How can a binder make use of hydrophobic side chains that lie among charged ones, without paying too much to strip water from the charges? That is the problem posed by this site on a RelE/ParE family toxin, from a type II toxin-antitoxin system of a Flavobacteriales bacterium. Its helices and strands mix leucines, valines and a tryptophan with glutamates and an arginine.

Target sequence: MTLEVSTSARQRLLGIWKRIRDGSSVERAEKVEERLLLRANELLAEPLKGPPEPHLAELNEGHRFLLLGRYKIIYRIIGEVIHITDFFDTKQHPSRMRG

Starting binder, a 119-residue nanobody: QVQLVESGGGLVQAGGSLRLSCGASGTGFILEEMGWYRQASGKQRELVASIDSLGETKYADSVKGRFTISRDNAKNTVYLQMNSLKPEDTAVYYCKATFLTARGDIDYWGQGTQVTVSS

All structures and binding effects here are computed, and only experiments could confirm them. Numbering is sequential along each chain, not by an antibody scheme. Every change is made to the best binder so far, called the parent.

Q: In CDR2, binder S53 makes a backbone hydrogen bond to target T2. What does S53G do?

A: Predicted affinity is lower, and the parent stays. The variant has no reliable pose. Glycine can still form backbone hydrogen bonds, but its flexibility may loosen the loop that presents this one.

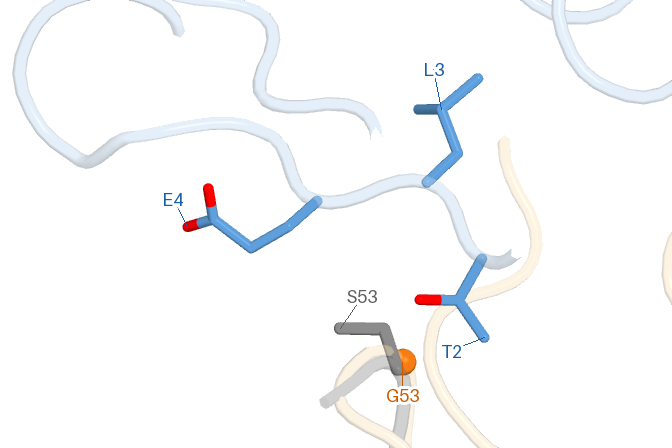
S53G beside target T2, L3 and E4, with the old side chain gray, the new one orange and target residues blue. Here and below, any dashes link polar atoms that lie close in one sampled model; the description keeps to bonds found in a majority of the models.

Q: Binder G28, in CDR1, only grazes the target's helical residues E34, L37 and L38. How does G28F fare?

A: The modelled interface improves, and G28F is carried forward. F28 packs against all three and makes a backbone hydrogen bond to target N41, while binder F29 gains contact with target L37. The ring probably covers hydrophobic surface that glycine leaves exposed.

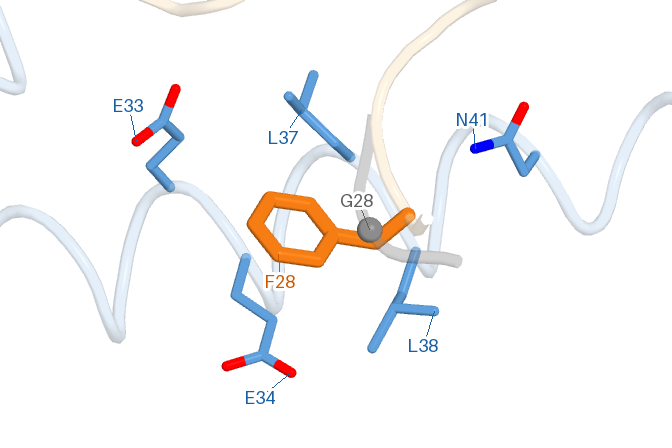
G28F with target E33, E34, L37, L38 and N41.

Q: Binder F28 now lies on that helix, and L54 in CDR2 touches target E4 and V81. What follows from F28G/L54E?

A: Predicted affinity is far lower, so neither change is kept. No convincing complex emerges. Removing the ring undoes the previous gain, and the new glutamate may be repelled by target E4, though its share of the loss is unknown.

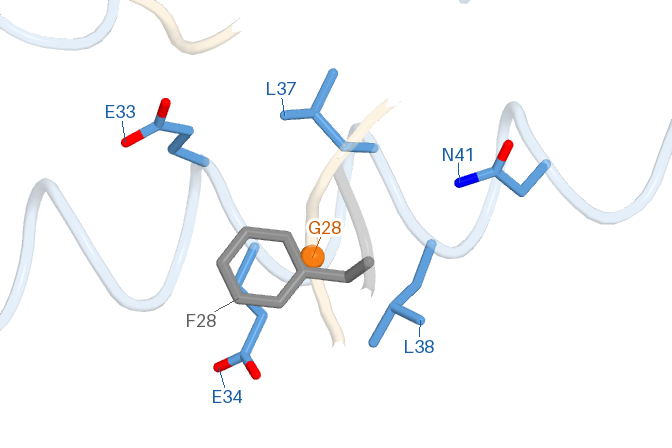
F28G with target E33, E34, L37, L38 and N41.

Q: In CDR3, binder A102 sits against target L13, W17 and E33, with a backbone hydrogen bond to E33. What about A102N?

A: The modelled interface deteriorates sharply, and alanine stays. The variant cannot be placed with confidence. A larger, polar amide may not fit the space that the methyl group occupies.

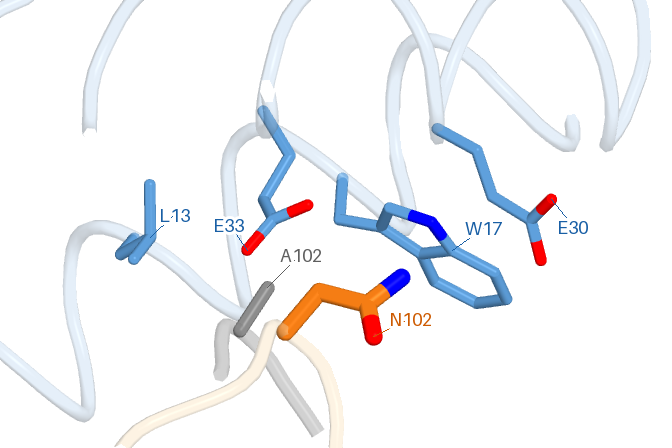
A102N near target L13, W17, E30 and E33.

Q: Binder G55, in CDR2, has no consistent contact with the target. What is the effect of G55H?

A: Predicted affinity is higher, making this the parent. H55 rests against target T2 and E80, hydrogen bonding to T2 and to the E80 backbone. Among other shifts, binder F28 and S53 gain contact with target E33 and E4, respectively, while binder F29 and L54 lose their packing against target L37 and V81. The ring's reach and polar nitrogens plausibly outweigh those losses.

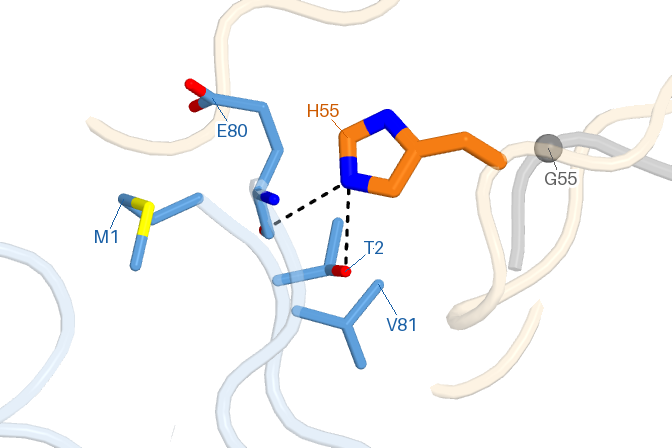
G55H beside target M1, T2, E80 and V81.

Q: Binder F29 now just brushes target E33, L37 and N41, while binder S53 bonds to target T2 and touches E4. How does F29M/S53E compare?

A: Predicted affinity is about the same, and the parent stands. M29 makes a backbone hydrogen bond to target N41, and E53 keeps the serine's contacts. However, binder I30 loses target V5, and binder H55 loses its bond to the target E80 backbone. Gains and losses may cancel.

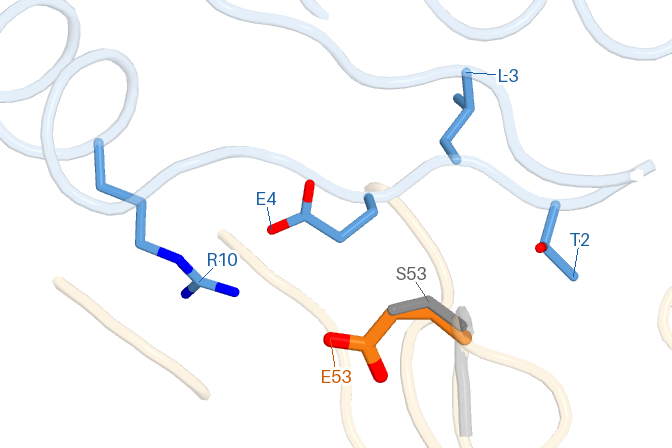
S53E with target T2, L3, E4 and R10.

Q: With binder F29 still at the fringe of the target helix, what does F29L do alone?

A: The modelled interface is of much the same quality, so the change is not adopted. L29 makes a backbone hydrogen bond to target N41, while binder H55 again loses its bond to target E80. An aromatic ring seems dispensable here.

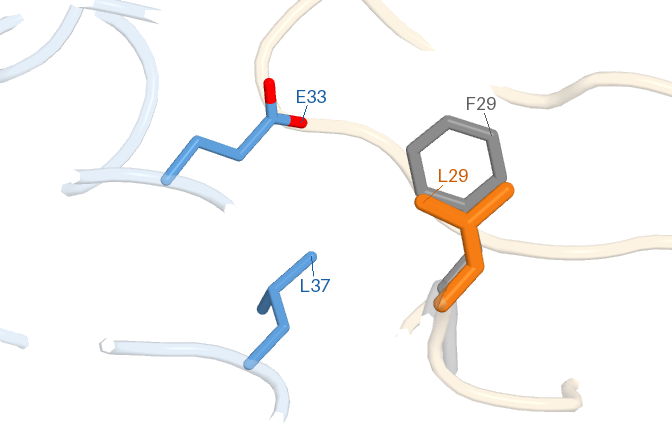
F29L near target E33 and L37.

Q: Binder F28 covers target E33, E34, L37 and L38 and has a backbone hydrogen bond to N41. What happens with F28S?

A: Predicted affinity is much lower, and F28 is retained. No dependable pose is found. Serine is probably too small and polar to cover the leucines, consistent with phenylalanine's advantage over glycine.

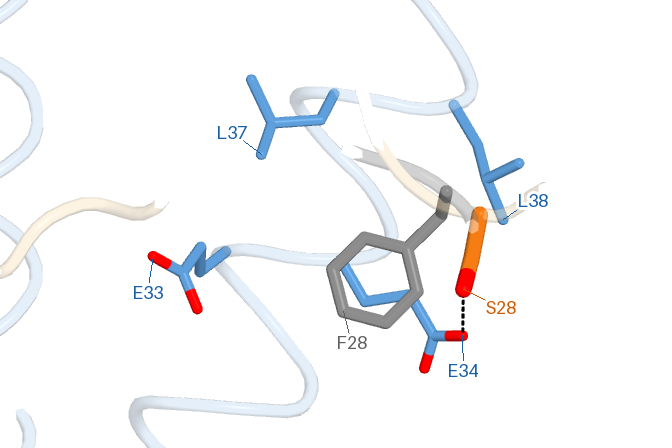
F28S with target E33, E34, L37 and L38.

Q: Binder S53 and L54 both touch target E4, and the serine also bonds to target T2. What comes of S53D/L54Y?

A: The modelled interface deteriorates greatly, and the pair is dropped. Yet D53 keeps the serine's contacts, and Y54 hydrogen bonds to target E4 while lying against E4 and H83. These contacts do not explain the loss. Repulsion between the aspartate and target E4 is possible, but the variant with glutamate at 53 is tolerated, and neither change is tested alone.

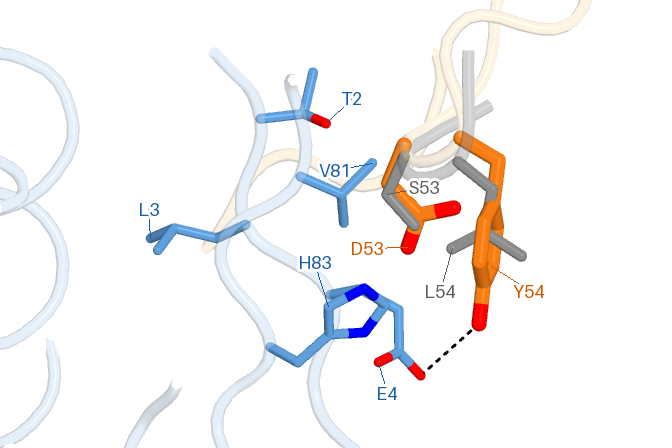
S53D/L54Y beside target T2, L3, E4, V81 and H83.

Q: In CDR3, binder L100 leans on target V5 and R10. How does L100S turn out?

A: Far lower predicted affinity leaves the parent in place. The variant's position on the target is uncertain. Leucine can cover both a valine and the carbon stem of an arginine, which a short, polar serine probably cannot.

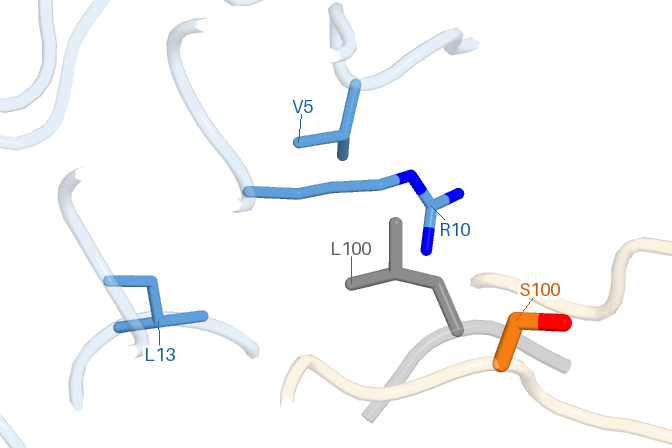
L100S with target V5, R10 and L13.

Q: Binder A102 still meets target L13, W17 and E33. What does A102E bring?

A: Predicted affinity is much lower, and the change is discarded. There is no trustworthy pose to inspect. As with asparagine, crowding is a likely cause, perhaps compounded by a negative charge beside target E33.

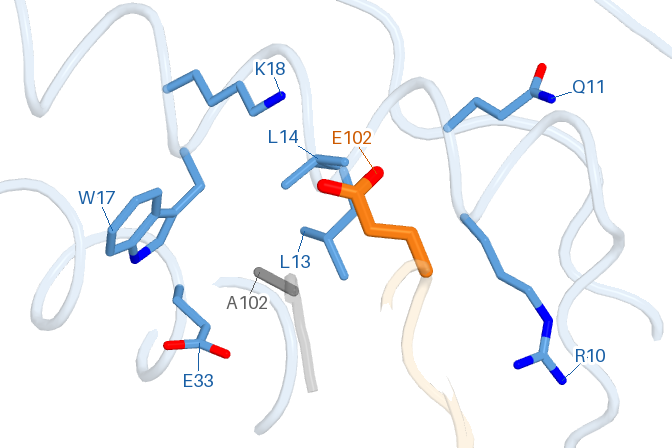
A102E laid onto the earlier design's pose, among target residues including L13, L14, W17 and E33.

Q: Binder F29 makes only glancing contact with target E33, L37 and N41. What is expected of F29S?

A: The modelled interface deteriorates, so the parent is kept. S29 makes a backbone hydrogen bond to target N41, but binder F28 loses its own, along with its packing against target E33 and L37. Binder L100 picks up contact with target L37. Since leucine is tolerated, a sizeable hydrophobic residue at 29 may help position the neighbouring ring.

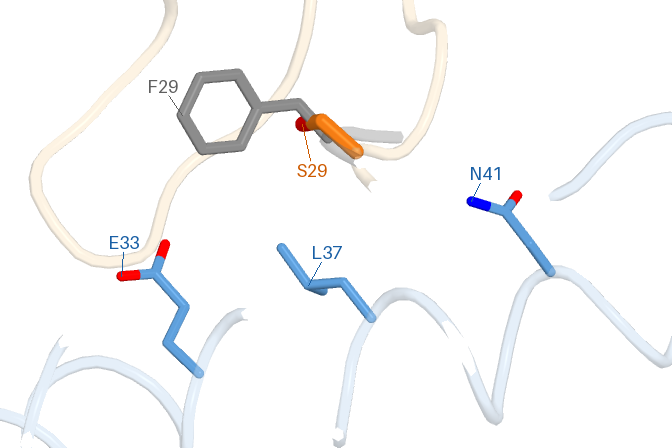
F29S near target E33, L37 and N41.

Q: In CDR1, binder E32 forms a salt bridge with target R10. Where does E32Q lead?

A: To higher predicted affinity and a new parent. Q32 hydrogen bonds to target R10 instead. Binder D105 also pairs with that arginine, so a neutral amide may suffice, while costing less to desolvate and bringing less negative charge to a glutamate-rich site.

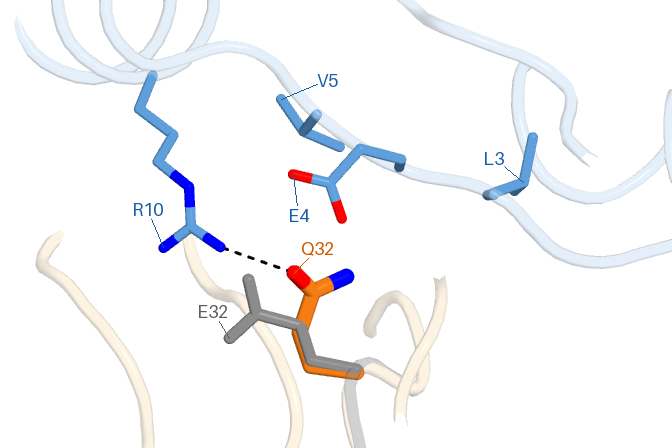
E32Q with target L3, E4, V5 and R10.

Q: In this parent, binder F29 has a backbone hydrogen bond to target N41, and binder F99 in CDR3 makes no lasting target contact. What does F29L/F99Y do?

A: The modelled interface improves, and both changes go forward. L29 keeps the bond and Y99 still has no steady partner on the target, so the contacts offer no explanation. The neutral result for F29L alone points toward F99Y or the combination, but it comes from a different parent.

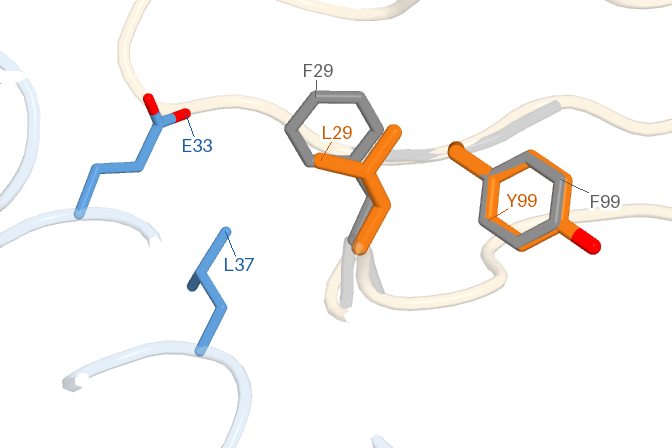
F29L/F99Y with target E33 and L37.

Q: Binder I30, in CDR1, nestles against target L3, V5 and L37, while binder S53 now hydrogen bonds to target T2 and E4. How does I30V/S53Q fare?

A: Predicted affinity is far lower, and the parent is unchanged. V30 no longer reaches target V5. Q53 keeps the backbone bond to target T2 but trades the E4 hydrogen bond for packing against target L3 and E4. Either loss could matter, and this variant cannot separate them.

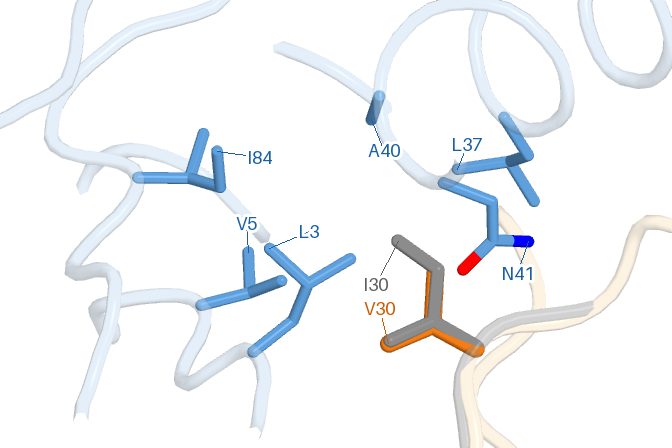
I30V among target L3, V5, L37, A40, N41 and I84.

Q: Binder A102 touches target L13, W17 and E33 and has a backbone bond to the glutamate. What results from A102L?

A: The modelled interface deteriorates severely, so A102 remains. L102 touches target W17 and E33 but loses both L13 and the hydrogen bond. Its bulk probably pushes the loop outward. With amide, acidic and hydrophobic replacements all disfavored, size is the simplest shared explanation.

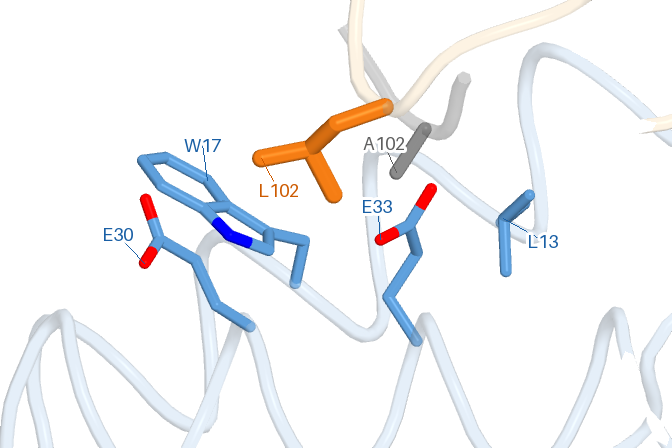
A102L near target L13, W17, E30 and E33.

Q: Binder I30 spans target L3 and V5 on a strand and L37 on a helix. What happens with I30Y?

A: Predicted affinity is much lower, and isoleucine is kept. The variant settles into no clear binding mode. Tyrosine may be too long for this hydrophobic space, or may bury its hydroxyl without a partner.

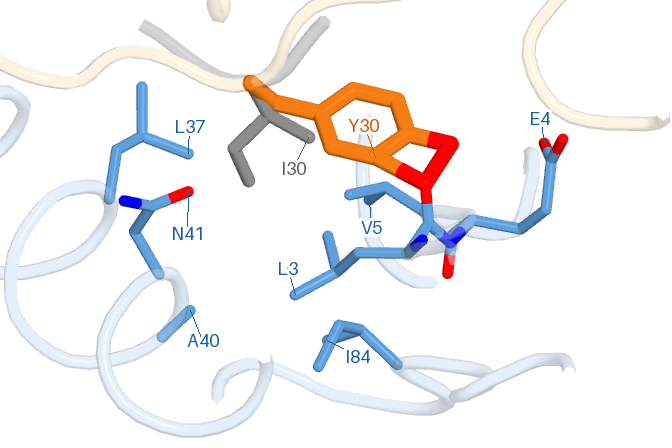
I30Y among target residues including L3, V5, L37 and I84.

The best design overall carries G28F/F29L/E32Q/G55H/F99Y. Its predicted affinity is far higher than that of the start, and its interface is modelled with confidence.

Final sequence: QVQLVESGGGLVQAGGSLRLSCGASGTFLILQEMGWYRQASGKQRELVASIDSLHETKYADSVKGRFTISRDNAKNTVYLQMNSLKPEDTAVYYCKATYLTARGDIDYWGQGTQVTVSS

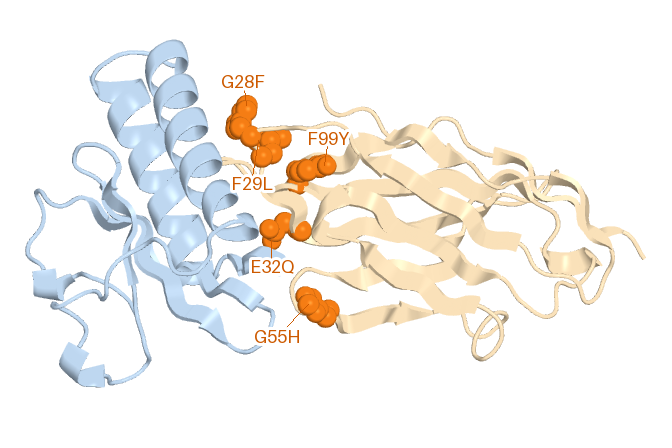
The whole final complex, with the target pale blue, the binder pale orange and side chains that differ from the start as orange spheres.

Against this target, the predictions favor hydrophobic side chains matched to the space available. On the binder, that means phenylalanine at 28 over target L37 and L38, isoleucine at 30 against target L3, V5 and L37, leucine at 100 on target V5 and R10, and a small alanine at 102 beside target L13 and W17. A hydrophobic residue at binder position 29 appears to play a supporting role, with leucine favored in combination with tyrosine at 99.

Around this core, the predictions favor hydrogen-bonding side chains on the binder: glutamine at 32 for target R10, serine at 53 for target T2 and E4, and histidine at 55 for target T2 and E80. Binder D105 retains a salt bridge to target R10, although no variant tests it. The choices they disfavor are glycine or serine at 28, serine at 29 or 100, tyrosine at 30, glycine at 53, added bulk at 102, and the pairs S53D/L54Y and I30V/S53Q.